The starting design is a 112-residue nanobody, modelled against a Rieske (2Fe-2S) protein from the Bacteroidota/Chlorobiota group. All structures and binding effects described here are calculated, and only experiments could confirm them.

The target sequence, which may be one domain of the protein: MMNEATQKLCKVTELHESEGKRFIVNGEDIAVFKVGEKIHAIGNICPHQHAAAIYTGFIEDGHVYCPIHGWRFDLETGQKDSGNRGLKIYPVEIKNGHVWVTVENEEPHWKW

The starting nanobody: EVQLVESGGGLVQAGGSLRLSCVASGIDVSELFVAWYRQPPGNERDWVATINKDVTFYADSVKGRFTVSRDNAKNTLYLQMNSLEPEDTATYYCWDIRRHIWGQGTLVTVSS

Folding the sequences together gives this model.
């Protein structure tokens, strides 16, 4: 049994090519994209405007573009352009035609 | 080639309304990622509103007063501006986020 917040999101067939889908998992606002045969889970809050907008962004060359200011984030690393911190990347697994995401609500090392 | 042409600006009394148009050519407006920006006199361009996949986002300063919409048959994006205030005075632009294409702008002047 896993102690991580691994949760089933949807069937793979519910995800359409390069179209974002928004999920709230353990308080995390997550944008999920299917790009080719890969499924990516990335933070949905654009850091500049703090808007839940990433899932409505477009995909180009392995990046998602925020539809507000056109900032782009690498789908594999979450990095904005030249390596600045950007968006969180969440582990994704596909099991029996379903998409699963792991949300690591990492407690501070000083937790009770 | 993709072009965006704004129109509908003019002089309006405070409390009044205007509807701006952004006509797209060279691309279907349904596939366009477009934001409305405005540039007040002597200031930088400020984000106003975005529409993507029928999801809309608004700057706090215009929420409840402005509405962005799309008319696919006319290949046009609209910005309906209600309850206009003198601080809304600006040149308004539509911007294709993906292609970095700006329209020429349309001037809105709000007088008391």
């Amino acid at each position: 049994m896993m102690n991580e917040a691994t949760q089933k999101l949807c069937k793979v067939t519910e995800l359409h090519e390069s179209e974002g889908k928004r999920f709230i998992v353990n308080g995390e606002d997550i944008a999920v994209f299917k790009v080719g045969e890969k499924i990516h889970a990335i933070g949905n809050i654009c850091p500049h405007q703090h808007a839940a907008a990433i899932y409505t962004g477009f995909i180009e060359d392995g990046h998602v573009y925020c539809p507000i200011h056109g900032w782009r984030f690498d789908l594999e690393t979450g990095q904005k352009d030249s390596g600045n911190r950007g968006l969180k990347i969440y582990p994704v697994e596909i099991k029996n035609g379903h998409v699963w995401v792991t949300v690591e609500n990492e407690e501070p090392h000083w937790k009770w | 080639e993709v072009q965006l042409v704004e129109s509908g600006g003019g002089l309006v009394q405070a409390g009044g309304s205007l509807r701006l148009s952004c006509v797209a050519s060279g691309i279907d407006v349904s596939e366009l990622f477009v934001a409305w920006y405005r540039q007040p006199p002597g200031n930088e361009r400020d984000w106003v509103a975005t529409i993507n996949k029928d999801v809309t986002f608004y700057a706090d300063s215009v929420k409840g007063r402005f509405t962005v919409s799309r008319d696919n048959a006319k290949n046009t994006l609209y910005l309906q501006m209600n309850s206009l205030e003198p601080e809304d005075t600006a040149t308004y632009y539509c911007w294709d986020i993906r292609r970095h294409i700006w329209g020429q702008g349309t001037l809105v002047t709000v007088s008391s």

Numbering runs sequentially along each chain, not by an antibody scheme. The nanobody uses its framework and all three binding loops (CDRs) to cover two main stretches of the target. Along the first, binder Phe33 lies against target Gly57 and Phe58, while binder Asn52, Val55 and Phe57 gather around target Thr56. Binder Arg98 rests on target Phe58 and forms a salt bridge with Glu60. The second stretch is the target loop of Pro67, Ile68 and His69, met by binder Thr50, Trp95 and Ile97 and by framework residues Tyr37 and Trp47. Each step modifies the parent sequence, meaning the best design so far.

The first step changes isoleucine 97 to glutamine in CDR3, and the predicted effect is neutral. Isoleucine touches target Pro67. Glutamine keeps that contact, reaches target Phe58 and Gly70, and hydrogen bonds to the backbone of Cys66, while binder Asn52 stops packing against target Thr56. The cost of burying a polar amide may cancel the gains. The parent sequence stays.

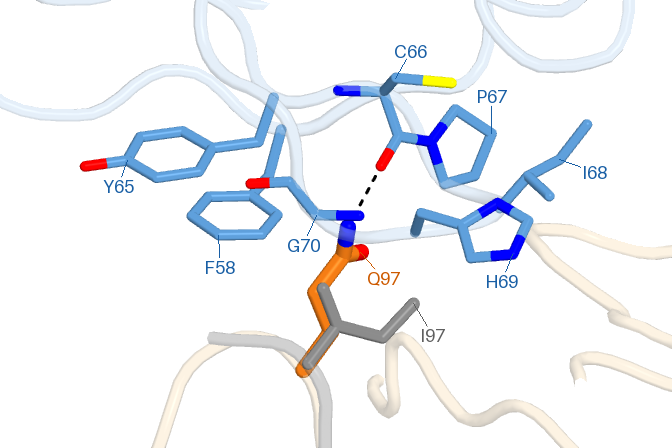
Isoleucine 97 (gray) to glutamine (orange), with target residues including Phe58, Cys66, Pro67 and Gly70 in blue. The close-ups each come from a single predicted structure, whose polar contacts are dashed; some don't hold up in repeat predictions, and the text doesn't count them.

Changing lysine 53 to arginine in CDR2 is predicted to be harmless, though no improvement. Lysine only grazes target Glu19, Gly20 and Gly57, whereas arginine settles against Glu19. Elsewhere, binder Tyr37 gains a hydrogen bond to target His69 and binder Asn52 meets target Pro67, but binder Phe57 loses target Ile68. The trade appears even, and it is not adopted.

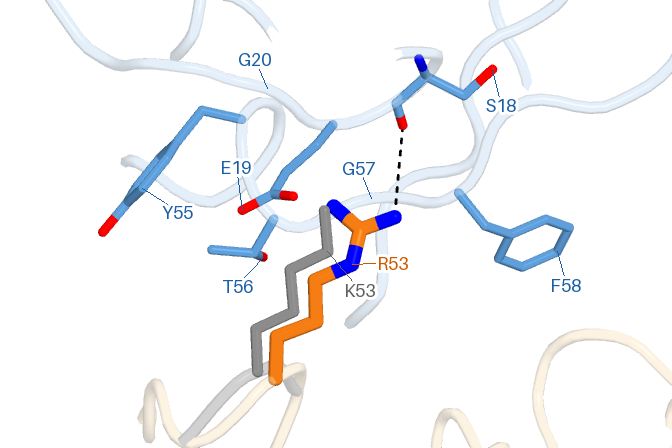
Lysine 53 to arginine, near target Glu19, Gly20 and Gly57.

The next step combines phenylalanine 33 to tyrosine in CDR1 with asparagine 52 to tryptophan and lysine 53 to valine in CDR2. The predicted effect is strongly negative. The original residues line the target from Thr56 to Phe58, and the variant cannot be placed reliably. Tryptophan may be too bulky so near the target backbone, but its effect cannot be separated from the others.

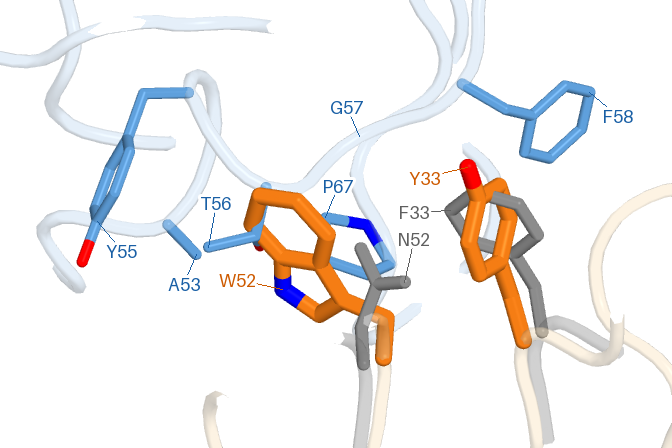
Asparagine 52 to tryptophan and phenylalanine 33 to tyrosine, overlaid on the parent's pose beside target Thr56, Gly57 and Phe58.

Phenylalanine 57 to tyrosine, in CDR2, is predicted to be harmful. The parent's ring sits against target Ala53, Thr56 and Ile68, a largely nonpolar patch. Tyrosine adds only a hydroxyl, yet no dependable binding arrangement emerges, so contacts cannot explain the decline. Phenylalanine stays.

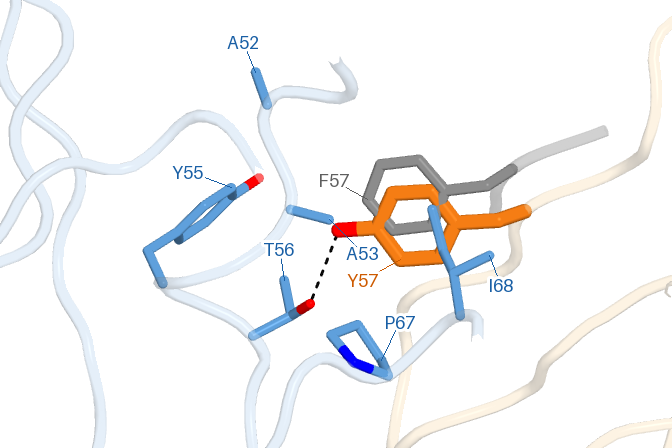
Phenylalanine 57 to tyrosine, with target Ala53, Thr56 and Ile68.

Together, phenylalanine 33 to tryptophan, threonine 50 to tyrosine and arginine 98 to phenylalanine are predicted to be very damaging. These replacements span all three CDRs, putting larger rings where the parent meets target Gly57, Phe58 and Pro67 and removing the charge that pairs with Glu60. Crowding and the missing salt bridge are plausible causes, although the variant's position is too uncertain to tell.

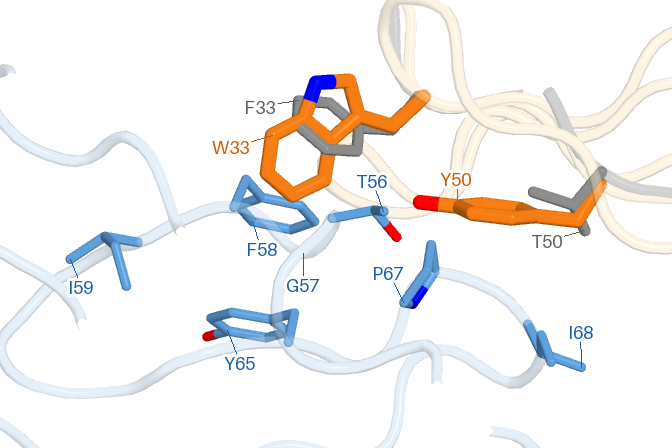
Phenylalanine 33 to tryptophan and threonine 50 to tyrosine, overlaid on the parent's pose near target Gly57, Phe58 and Pro67.

Changing arginine 98 to proline in CDR3 gives a design that is far inferior by the score. Arginine's long side chain lies along target Phe58 and presents a positive charge to Glu60. Proline has neither the reach nor the charge, and it constrains the backbone. Any of these could explain why the model finds no convincing fit. The starting design remains the parent sequence.

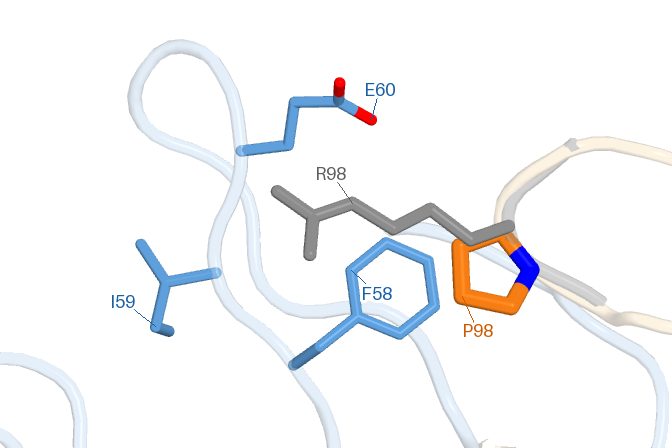
Arginine 98 to proline, overlaid on the parent's pose beside target Phe58, Ile59 and Glu60.

For asparagine 52 to alanine in CDR2, the predicted effect is strongly positive. Asparagine touches target Thr56 and hydrogen bonds to its backbone. Alanine gives that up and sets its methyl group against target Pro67. Its binder neighbour Lys53 now packs against target Thr56 and bonds to the backbone of Gly57, while binder Tyr37 meets target His69. The smaller side chain probably lets the loop seat more snugly, which can be worth more than a hydrogen bond. This variant becomes the parent sequence.

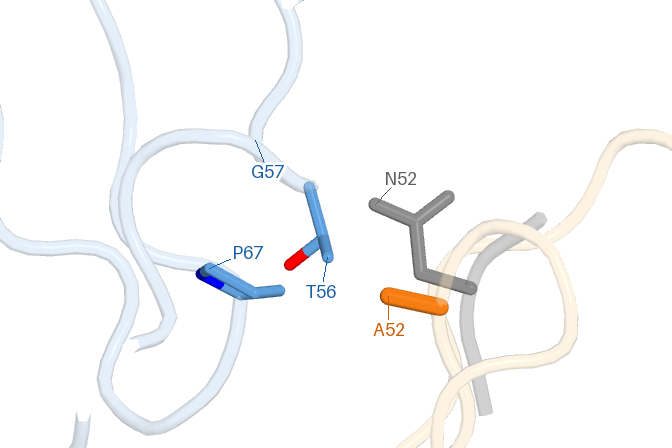
Asparagine 52 to alanine, with target Thr56, Gly57 and Pro67.

A step joining phenylalanine 33 to glycine, threonine 50 to methionine and isoleucine 97 to leucine is predicted to be very harmful. Glycine removes the ring covering target Gly57 and Phe58, and the other replacements reshape the surface facing Pro67 and Ile68. Lost shape complementarity is a reasonable guess, but there is no trustworthy complex to check it against.

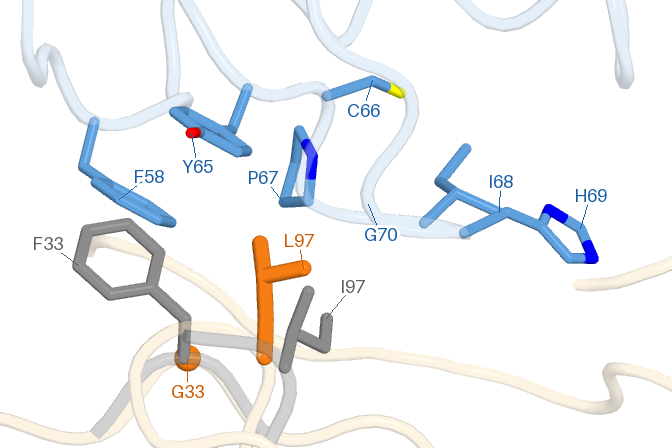
Isoleucine 97 to leucine and phenylalanine 33 to glycine, near target Phe58, Pro67 and Ile68.

Phenylalanine 57 to tyrosine, now made in the alanine-bearing parent, is predicted to be tolerated, without benefit. Phenylalanine touches the target's Ala52, Ala53, Thr56 and Ile68. Tyrosine keeps the packing with Ala53 and Ile68, and hydrogen bonds to Thr56 and the backbone of target Ala52. Those bonds may merely repay the cost of taking the hydroxyl out of water. It is not kept, but the contrast with its earlier result shows that a replacement's effect can depend on the surrounding sequence.

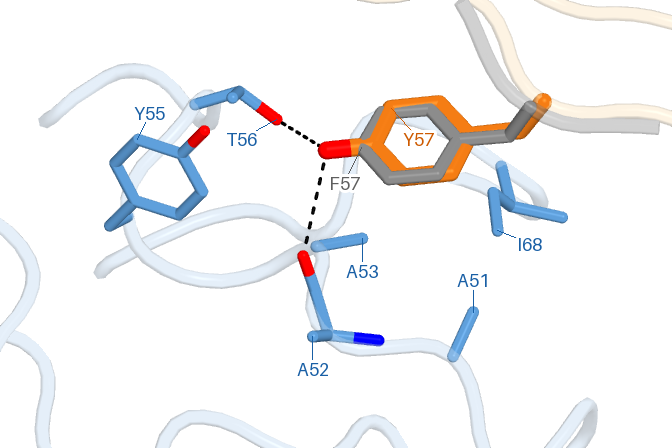
Phenylalanine 57 to tyrosine, with target Ala52, Ala53, Thr56 and Ile68.

Combining threonine 50 to asparagine, alanine 52 to arginine and arginine 98 to serine has a large negative predicted effect. In the parent, the first two positions touch target Pro67, whose nonpolar ring seems a poor partner for an amide or a long charged side chain. Serine also forfeits the salt bridge to target Glu60. The variant's placement is unresolved, and no single replacement can be blamed.

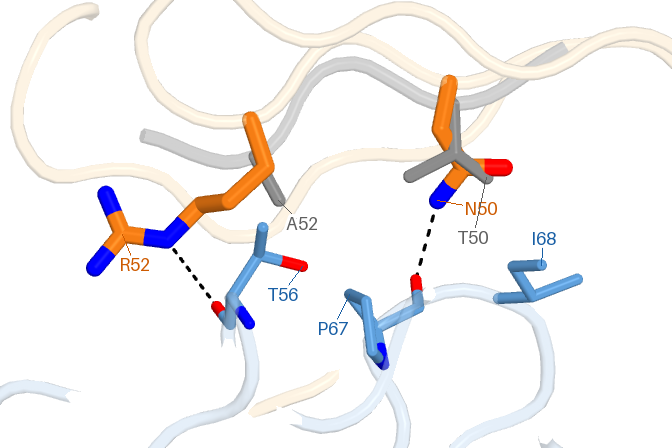
Alanine 52 to arginine and threonine 50 to asparagine, near target Thr56, Pro67 and Ile68.

With alanine 52 to aspartate, phenylalanine 57 to proline and isoleucine 97 to phenylalanine, the design is far inferior by the score. Aspartate would bring a charge beside target Pro67, proline removes the aromatic cover over target Ala53 and Thr56, and phenylalanine adds bulk at Pro67 and Ile68. Each could contribute, though the model offers no reliable geometry.

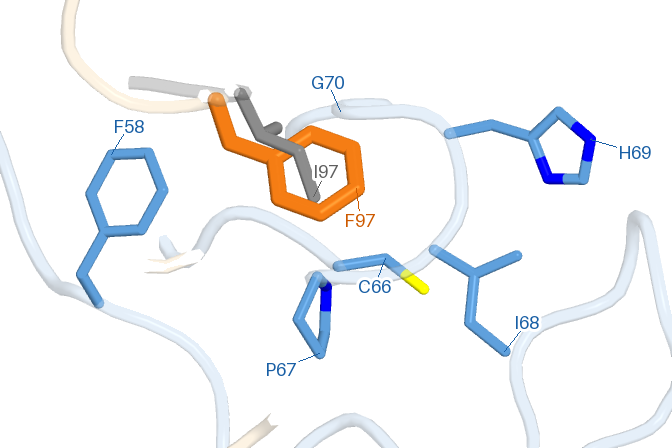
Isoleucine 97 to phenylalanine, overlaid on the parent's pose beside target Pro67, Ile68 and His69.

Isoleucine 97 to glutamine, repeated in the current parent, is predicted to be harmful. Isoleucine here touches both Pro67 and Ile68 of the target. Glutamine again reaches target Phe58, Pro67 and Gly70 and bonds to the Cys66 backbone, but it gives up Ile68, and binder Tyr37 loses target His69. This parent may simply have more useful packing to lose than the starting design does. Isoleucine stays.

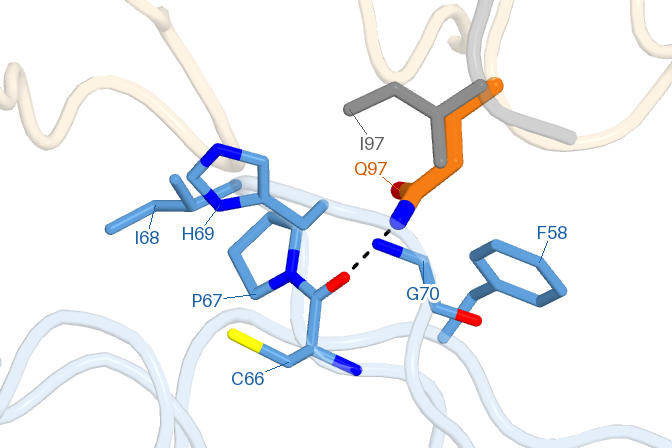
Isoleucine 97 to glutamine, with target Phe58, Cys66, Pro67, Ile68 and Gly70.

The set of alanine 52 to tyrosine, valine 55 to isoleucine and arginine 98 to threonine is predicted to be severely damaging. It enlarges the CDR2 residues facing target Pro67 and Thr56 and removes the partner of Glu60, and no credible binding mode is found. The result fits a preference for a small residue at binder position 52 and arginine at 98, without isolating either.

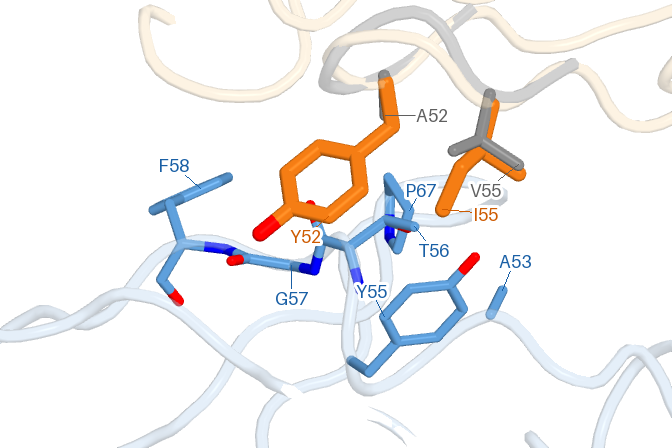
Alanine 52 to tyrosine and valine 55 to isoleucine, overlaid on the parent's pose near target Thr56 and Pro67.

For threonine 50 to isoleucine in CDR2, the predicted effect is negative. Threonine touches target Pro67, and isoleucine extends that contact to Ile68. However, binder Tyr37 and Trp95 both lose target His69. The larger side chain may nudge the target loop away from them, so that a local gain costs more elsewhere. The parent sequence is unchanged.

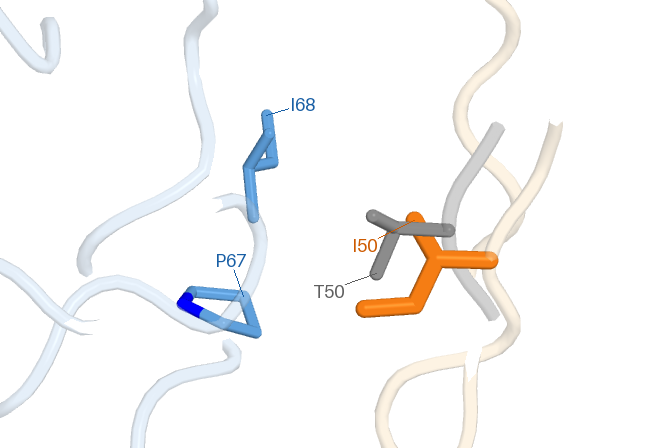
Threonine 50 to isoleucine, with target Pro67 and Ile68.

Made together, phenylalanine 33 to leucine, threonine 50 to phenylalanine and isoleucine 97 to arginine are predicted to be highly harmful. The aromatic contact with target Gly57 and Phe58 is removed, while bulk and charge are added where the parent meets Pro67 and Ile68. That nonpolar ridge may accommodate neither, although the modelled complex is too doubtful to show it.

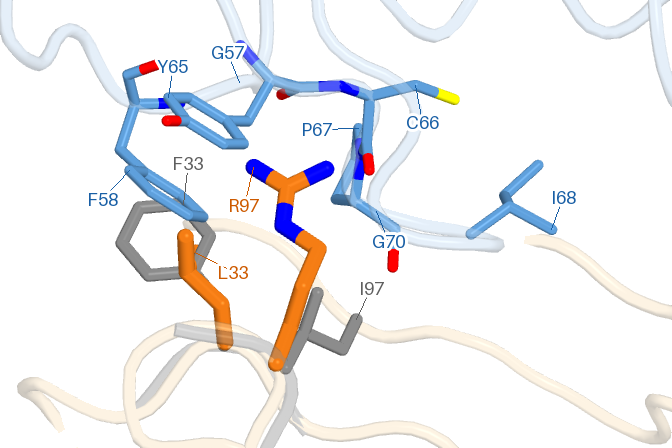
Isoleucine 97 to arginine and phenylalanine 33 to leucine, overlaid on the parent's pose beside target Phe58, Pro67 and Ile68.

Alanine 35 to glycine in CDR1, with lysine 53 to arginine and aspartate 54 to glycine in CDR2, gives a design that is superior by the score. Arginine keeps lysine's packing against target Thr56 and its bond to the Gly57 backbone. It adds hydrogen bonds to the backbones of target Ser18 and Thr56 and lies against Glu19. Binder Ile97 gains target His69 and Gly70, while binder Tyr37 loses His69. Binder Ala35 only brushes target Ile68, and neither Asp54 nor the new glycines make lasting contact.

Arginine's broad guanidinium group suits a cluster of backbone carbonyls, but this replacement alone is neutral in the starting design. Its value may therefore depend on binder Ala52 or on the flexibility of the glycines. The credit belongs to the set, and all three replacements are carried forward.

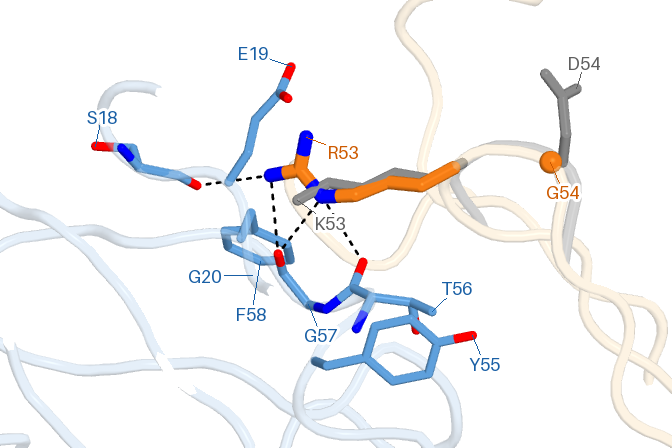
Lysine 53 to arginine and aspartate 54 to glycine, near target Ser18, Glu19, Thr56 and Gly57.

The best design overall carries alanine 35 to glycine, asparagine 52 to alanine, lysine 53 to arginine and aspartate 54 to glycine. It is far superior to the starting design by the score, and its interface is predicted with moderate confidence.

Its sequence: EVQLVESGGGLVQAGGSLRLSCVASGIDVSELFVGWYRQPPGNERDWVATIARGVTFYADSVKGRFTVSRDNAKNTLYLQMNSLEPEDTATYYCWDIRRHIWGQGTLVTVSS

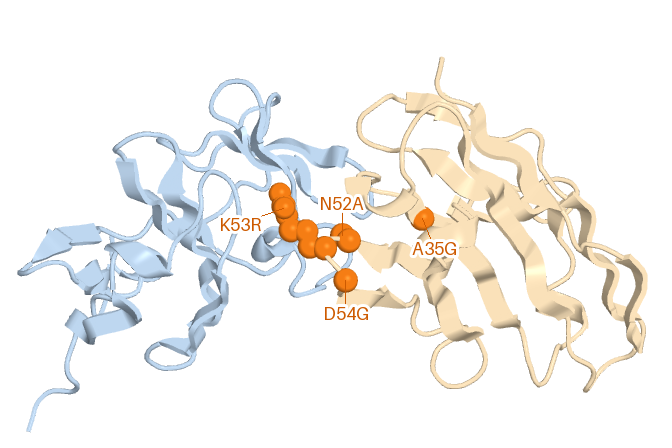
The whole final complex, with the target pale blue, the binder pale orange and the side chains that differ from the start as orange spheres.

Against this target, the predictions favor a binder that fits closely around the Pro67 and Ile68 ridge while covering the stretch from Thr56 to Glu60. Facing the ridge, they favor compact binder residues, Ala52 and Thr50, beside a nonpolar Ile97, with alanine giving the clearest single gain. Aromatic binder residues Phe33 and Phe57 cover the neighbouring surface, and tyrosine at 57 is at best neutral. Framework Tyr37 and Trp47 hold target Ile68 in both the starting and final models, though neither is varied.

At the edges, the favored binder has Arg98 to pair with target Glu60, and Arg53, accompanied by Ala52 and the two glycines, to reach exposed target backbone. The predictions disfavor extra bulk at binder position 50, glutamine at 97 once Ala52 is present, and proline at 98. Every combination that replaces Phe33, removes Arg98 or puts a large or charged residue at 52 also fares badly. Added contacts alone bring no dependable predicted benefit, so each replacement should be weighed against what it displaces across the interface.